Side-chain preferences of a nanobody modelled against leucyl/phenylalanyl-tRNA--protein transferase

The target was leucyl/phenylalanyl-tRNA--protein transferase from the OM43 clade, or possibly one domain of it. Its site combined largely hydrophobic strand residues with loops bearing nonpolar, polar and acidic side chains.

Target sequence: MENKILLIKEPSDFNNINFANISEDGLVGISAELNIELILSSYKLGIFPWFNENEPILWWSPNPRQVLFIDKYKPSKSLLKEIKKNKFIFEINKNFSAVIHACKKVQRKQSGTWIDARIIDNYTRLHQIGHAHSFEIYNMEYSLVGGIYGILSKNVFFGESMFHLENNASKVCFYFLCKWLKEQEVKIIDAQVESEHISQWGGELISRDKFMDIILS

Starting nanobody sequence: QVQLQESGGGLVQAGGSLRLSCAASGSSILLIRAGWYRQAPGKQRELVAAISYFGEADYANSVKGRFTISRDNAANTVYLQMNSLKPEDTAVYYCNVGSYRSPRTLVDYWGQGTQVTVSS

Computed backbone of the complex, before any changes:
Amino acid sequence: MENKILLIKEPSDFNNINFANISEDGLVGISAELNIELILSSYKLGIFPWFNENEPILWWSPNPRQVLFIDKYKPSKSLLKEIKKNKFIFEINKNFSAVIHACKKVQRKQSGTWIDARIIDNYTRLHQIGHAHSFEIYNMEYSLVGGIYGILSKNVFFGESMFHLENNASKVCFYFLCKWLKEQEVKIIDAQVESEHISQWGGELISRDKFMDIILS
Amino acid sequence: QVQLQESGGGLVQAGGSLRLSCAASGSSILLIRAGWYRQAPGKQRELVAAISYFGEADYANSVKGRFTISRDNAANTVYLQMNSLKPEDTAVYYCNVGSYRSPRTLVDYWGQGTQVTVSS
């Protein structure tokens, strides 16, 4: 099965994707420049940008997709004990910039370069207009020690990245994120590709077709 | 998997020209990075030229103004035009491409190498 890589210059170019012919790796398109209109249009179709520093913009729709169903999330007993200690403060949207920059710093220590200036600039703009959200964990000295950011669209939270600087901070952040998403009637967290952490927290692989049925319903 | 086929090497007189080609094949090919390296006897492999998907090129100082890297994205092929060749350009030339296997996995692929010999 051969798949042509589309040049994406404007949002309507995403309409030229034949989802039946997307390759195993899930690469669907390429752009020279990134802007918030392209990003928003891509998420409506379950497509996300992922690329490293010094690369062009790459657009992906992988198969399978890792998701976590909010109604299936079951925190462990040890996590619930940790939460009862009240050693962490949870905030929403208090400092998006600090969260995304902390994710960048942790990623760089792991030799990743995908949170670059183009991502920070565009996702900060998406935050300013109400599409990107940050979830923050502070210790009792009110230092940021964990966080998650992502895109909220209809009943899906597209989880972009997370970090922790103290033990359990990202797990605690994820617990409160799921609780908040449930209150917002969000059905799934999209982790895009399989990760060990999301698998341990109850994430599961579903087909691209199933994922598309969820996001387009 | 990306498969690379190099061609265009050979023997040439100083001052002459050669054009190297590297054709990539495989499913879902996008050559994020492409370039040419060379290795002379007893020396380490060195970068000669690199080119981005949109055509931005970088060159080793020793070849600037004489070599031109280009690419044909529709044909998944990378070229190295080598002009004003010197005996010190004698080496095995290797095509190197980077292509994603999945969203988070960039894989480097290397050709088998093609010999370029420049006689004085």

Numbering ran sequentially along each chain, without an antibody scheme. Nothing was measured in the laboratory; all structures and outcomes were computed.

Initially, in the binder's CDR1, S28 hydrogen-bonded to target S23, L30 lay against target L27 and I30, and I32 met target E55 and L58. In CDR2, Y53 and F54 shared target I30, with F54 extending to target S31, A32 and P56. In CDR3, Y100, P103 and R104 together covered target W50, W60 and V193. Each mutant was built from and compared with the reference, the best design so far.

1. With S28N + S102G installed, the nanobody was predicted to be a superior binder, and it became the reference. Residue 28 switched its hydrogen bond from target S23 to E2, while residue 102 still only grazed target D25 and W60. Binder I32 gained target P56 and binder P103 gained target F48, although binder F54 left target S31. Neither mutation could be credited separately.

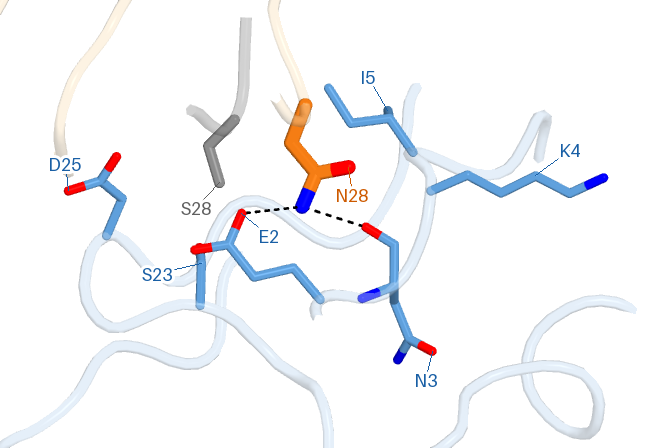
S28N is shown near target E2 and S23, with the old side chain gray, the new one orange and target residues blue. The close-ups each come from a single predicted structure, whose polar contacts are dashed; some don't hold up in repeat predictions, and the text doesn't count them.

2. Y100S + R101K probably impaired binding greatly. Binder Y100 had rested against target W50, E55, L58 and W60 and hydrogen-bonded to N52 and E55; serine kept only W60. Lysine, though still positive, lost the salt bridge from R101 to target D25. Removing the aromatic ring seemed the larger cost, but the effects were not separated.

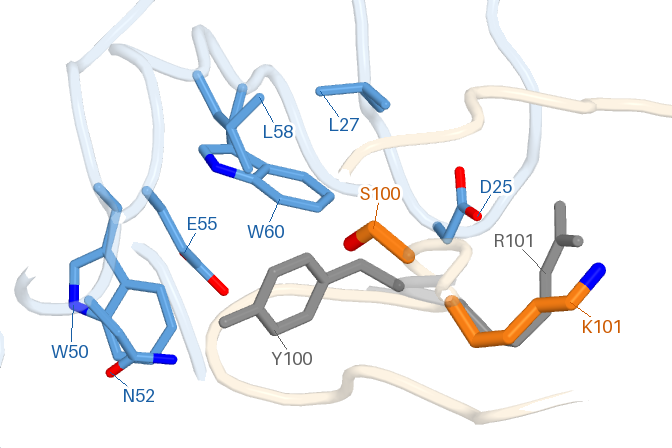
Y100S + R101K is shown with target D25, W50, N52, E55 and W60.

3. The predicted affinity of N28D + I29L showed no real departure from the reference, which was retained. Aspartate hydrogen-bonded to target S23 instead of E2, and leucine, like isoleucine, only brushed target I5, which binder L30 now contacted. This stretch of CDR1 appeared to tolerate side chains of similar size.

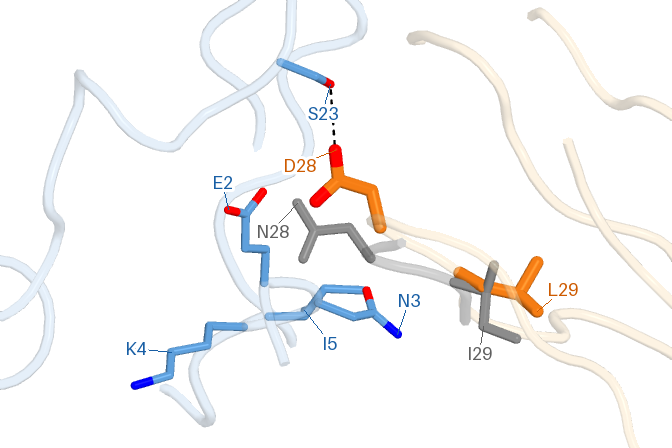
N28D + I29L is shown with target E2, I5 and S23.

4. The I32W + F54Y change was predicted to hurt binding severely. Binder I32 had fitted against target E55, P56 and L58, and binder F54 against target A32 and P56, but the mutant could not be placed reliably. Enlarging both side chains around the same proline may have crowded the interface.

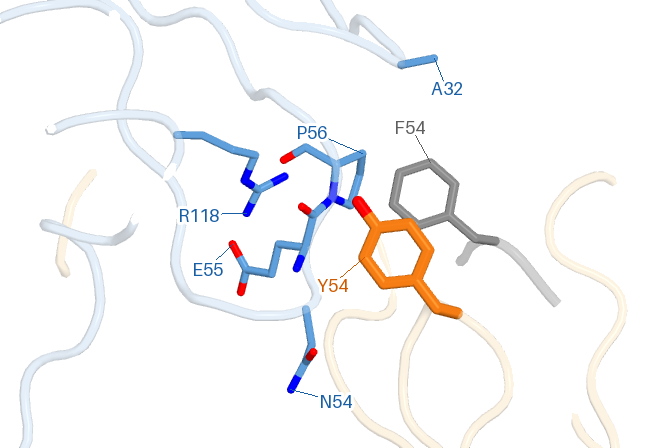
F54Y is shown with target A32, E55 and P56.

5. With P103I installed, the nanobody was modelled as a better binder, and the mutation was carried forward. Isoleucine kept proline's contacts with target F48, W60 and V193 and exchanged target P62 for W50. Binder L30 also gained target I5, and binder F54 gained target L7 and S31. A branched hydrocarbon plausibly suited this aromatic patch, and releasing proline's backbone constraint may have helped.

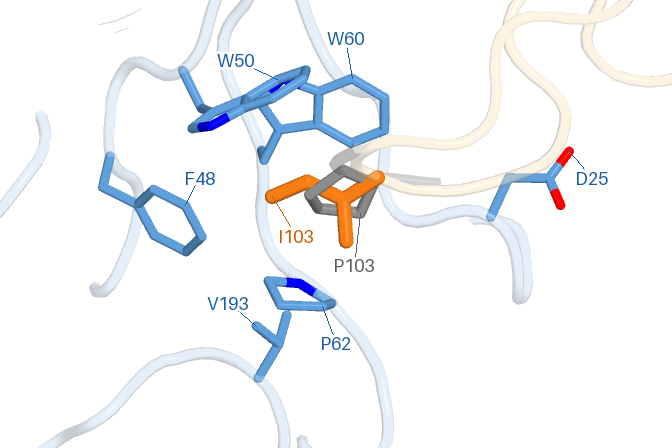
P103I is shown with target F48, W50, W60, P62 and V193.

6. S52G + R104K probably improved binding in the model, and this mutant became the reference. Binder residue 52 had no persistent contact before or after, and lysine lay against target W50 as arginine had. The contacts did not explain the gain. Binder R101 even lost its salt bridge to target D25, suggesting that this pairing was dispensable.

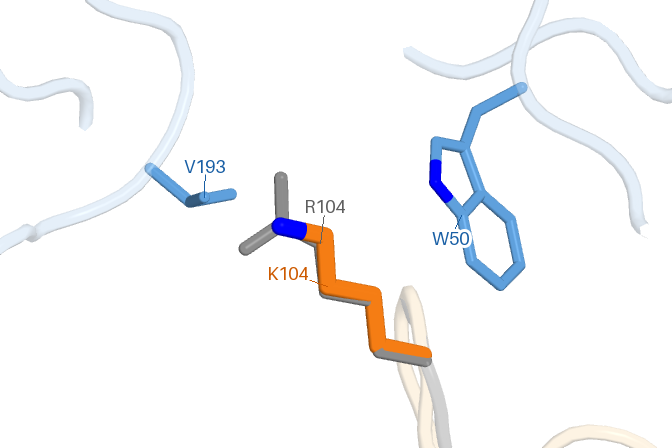
R104K is shown with target W50 and V193.

7. The computed affinity of R33Y + F54Q declined from the reference. Binder F54 had spanned target L7, I30, S31, A32 and P56, whereas glutamine merely skimmed P56. Residue 33 lost a marginal contact with target E55. Binder Y53 gained target P56, but binder N28 and L30 withdrew from target S23 and I5, respectively. A polar amide was likely a poor match for the mostly nonpolar patch.

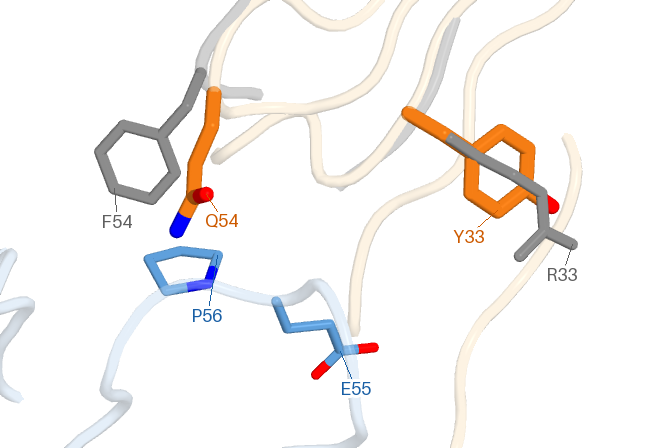
R33Y + F54Q is shown near target E55 and P56, with the old binder overlaid on the new pose.

8. The Y53E + R101S change was expected to hurt binding greatly. Residue 53 still met target I30 and residue 101 still grazed target D25, so the contacts left the loss unexplained. Setting a carboxylate against a hydrocarbon while removing a positive charge near an aspartate may have been costly.

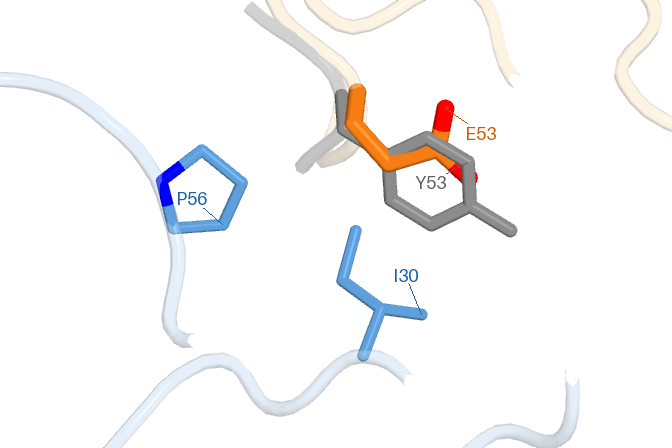
Y53E is shown with target I30 and P56.

9. With I32D + Y100W installed, the nanobody was predicted to be a far inferior binder. Aspartate gave up isoleucine's packing and brought a negative charge close to target E55. Tryptophan covered the same target residues as tyrosine but lacked its hydrogen bonds to target N52 and E55. Repulsion and lost hydrogen bonding could each have contributed.

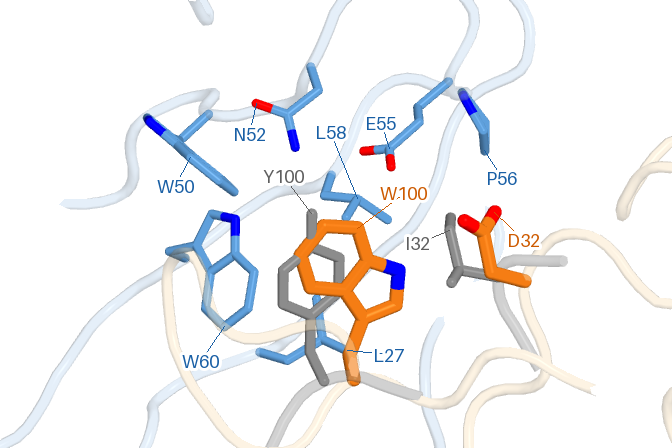
I32D + Y100W is shown with target W50, N52, E55, L58 and W60.

10. Y100E + I103L probably impaired binding severely, and no dependable pose emerged. Binder Y100 and I103 had both leaned on target W50 and W60. Burying glutamate against those rings seemed more damaging than exchanging one leucine isomer for another, although neither mutation was tested alone.

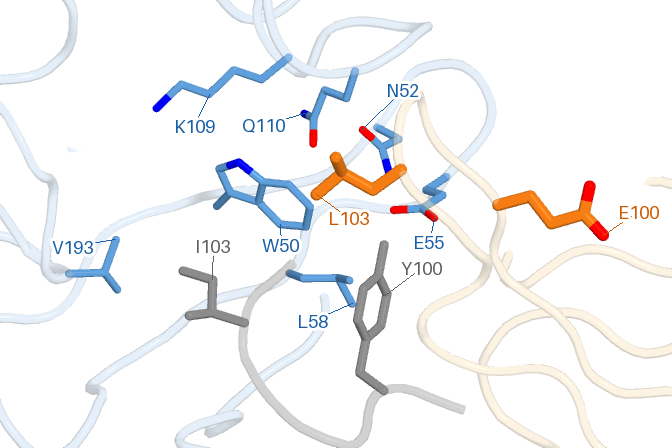
Y100E + I103L is overlaid on the earlier design's pose, near target W50, E55 and V193.

11. The modelled affinity of I32F + R101H fell below the reference. Phenylalanine kept isoleucine's partners and added target I30, while histidine, like arginine, hardly reached target D25. However, binder Y100 no longer packed against target E55, nor binder I103 against target V193. Extra bulk at position 32 may have unsettled CDR3.

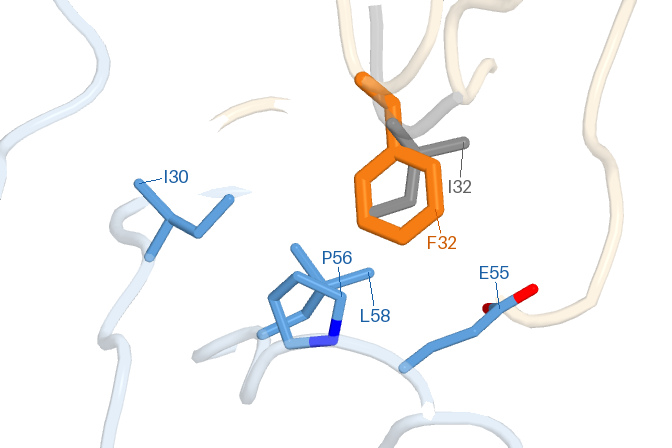
I32F is shown with target I30, E55, P56 and L58.

12. The F54L change was predicted to hurt binding. Leucine lost target L7, I30, S31 and A32 and only brushed P56. Binder Y53 picked up target P56, while binder L30 lost target I5. This single mutation suggested that hydrophobicity was insufficient without the reach and flat face of the ring.

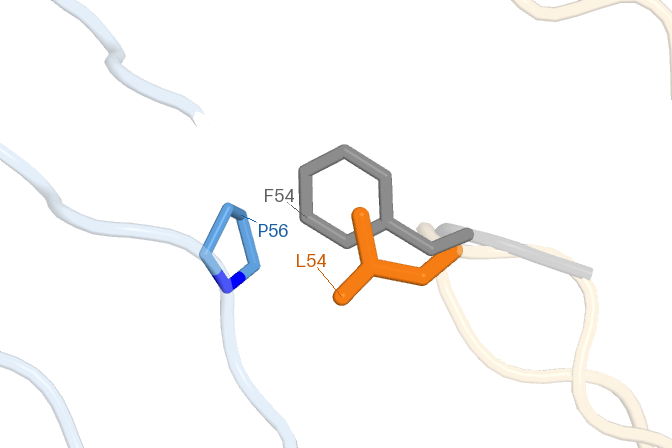
F54L is shown near target P56, with the old binder overlaid on the new pose.

13. With I32T + K104E installed, the nanobody was modelled as a much poorer binder, in a different pose. Residue 32 left target E55, P56 and L58 for W50 and W60, hydrogen-bonding to target N52. Residue 104, its charge reversed, left target W50 and hydrogen-bonded to target S195 and H197. These new bonds apparently did not compensate for the original fit.

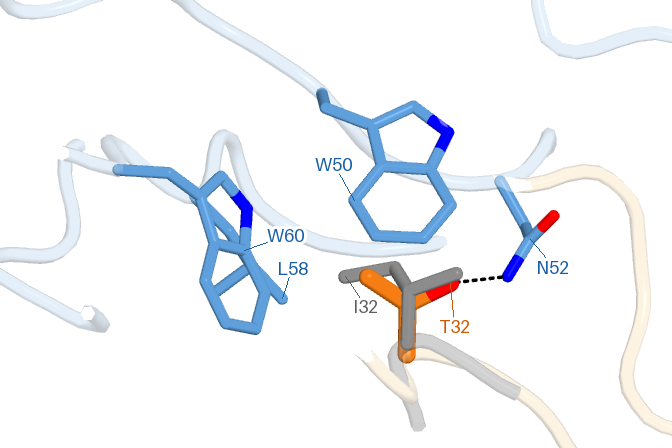
I32T is shown near target W50, N52 and W60, with the old binder overlaid on the new pose.

14. F54Q + L106F probably weakened binding. Glutamine reduced phenylalanine's broad packing to glancing contact with target A32 and P56, while residue 106 stayed at the fringe of target E55. Binder Y53 again gained target P56, and binder L30 lost target I5. Binder R101 regained its salt bridge to target D25, which seemingly could not offset the missing ring.

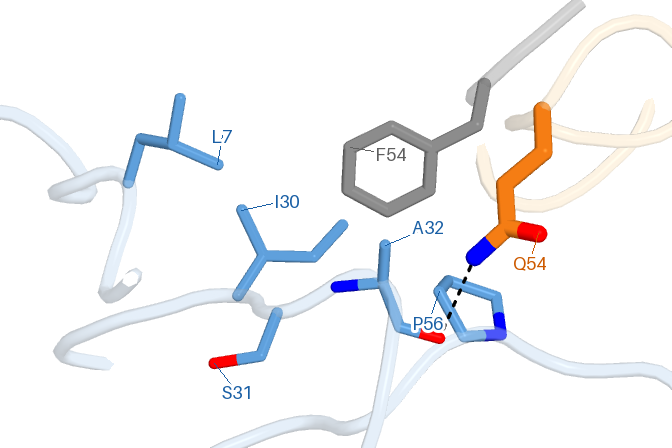
F54Q is shown with target L7, I30, S31, A32 and P56.

15. The predicted affinity of Y53S + I103D dropped far below the reference, and the binder's placement became uncertain. Serine removed the ring that had met target I30, and aspartate introduced a charge where isoleucine had faced target F48, W50, W60 and V193. Either could have disrupted hydrophobic packing.

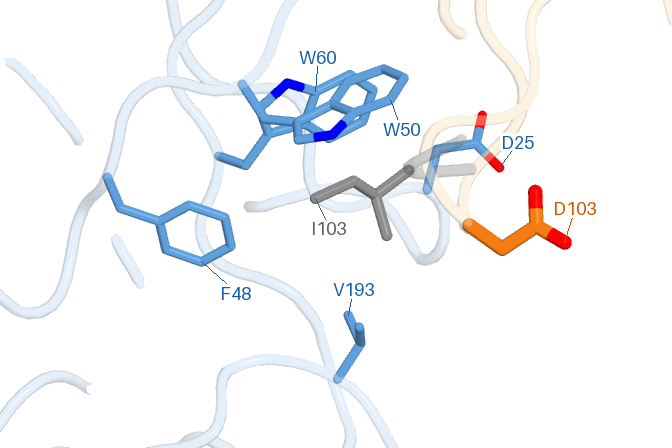
I103D is overlaid on the earlier design's pose, near target F48, W50, W60 and V193.

16. The Y53R + I103N change was expected to hurt binding severely, and it likewise gave no trustworthy pose. Arginine put a charge where tyrosine had met target I30, and asparagine replaced the hydrocarbon facing the target's aromatic patch. Even neutral polarity may have been unwelcome at position 103, although its effect was confounded with that of Y53R.

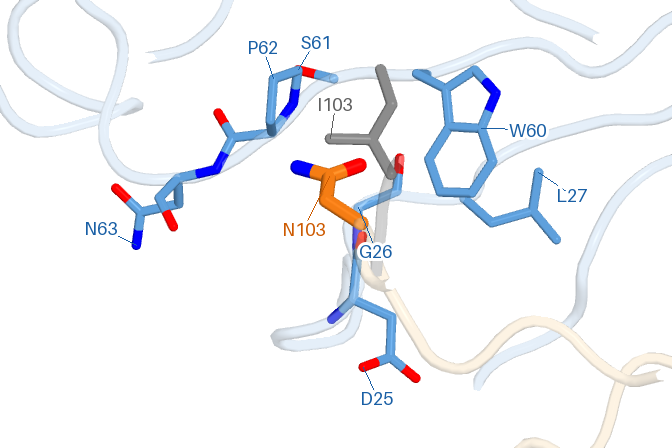
I103N is overlaid on the earlier design's pose, near target L27, W60 and P62.

The best design overall was mutant 6, which carried S28N + S52G + S102G + P103I + R104K. It was predicted to bind far better than the starting nanobody, with a confidently modelled interface.

Final sequence: QVQLQESGGGLVQAGGSLRLSCAASGSNILLIRAGWYRQAPGKQRELVAAIGYFGEADYANSVKGRFTISRDNAANTVYLQMNSLKPEDTAVYYCNVGSYRGIKTLVDYWGQGTQVTVSS

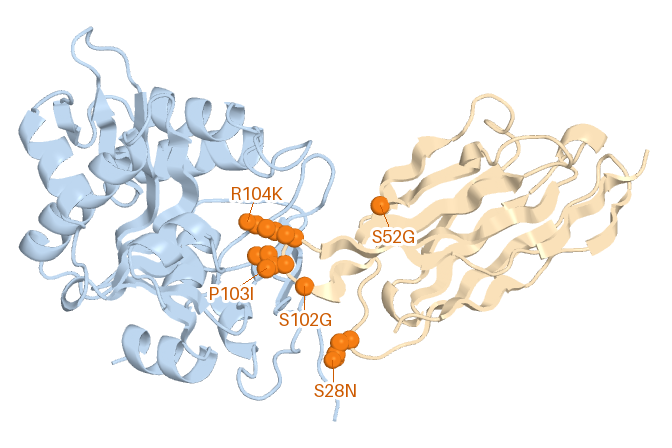
The final complex is shown with the target pale blue, the binder pale orange and side chains differing from the start as orange spheres.

The predictions favored a largely hydrophobic interface carried by binder I32, F54, Y100 and I103, supported by L30 and Y53. Single mutations gave the clearest evidence: isoleucine outperformed proline at 103, against target F48, W50, W60 and V193, and phenylalanine outperformed leucine at 54. Paired mutations suggested a medium-sized aliphatic residue at 32, an aromatic ring at 53, and tyrosine at 100, where it combined packing with hydrogen bonds to target N52 and E55. Binder N28, G52, G102 and K104 were accepted without individual proof of benefit. The predictions disfavored mutants that placed charged or small polar residues at the packing positions, enlarged residue 32, or replaced F54 or Y100, even when new contacts appeared elsewhere.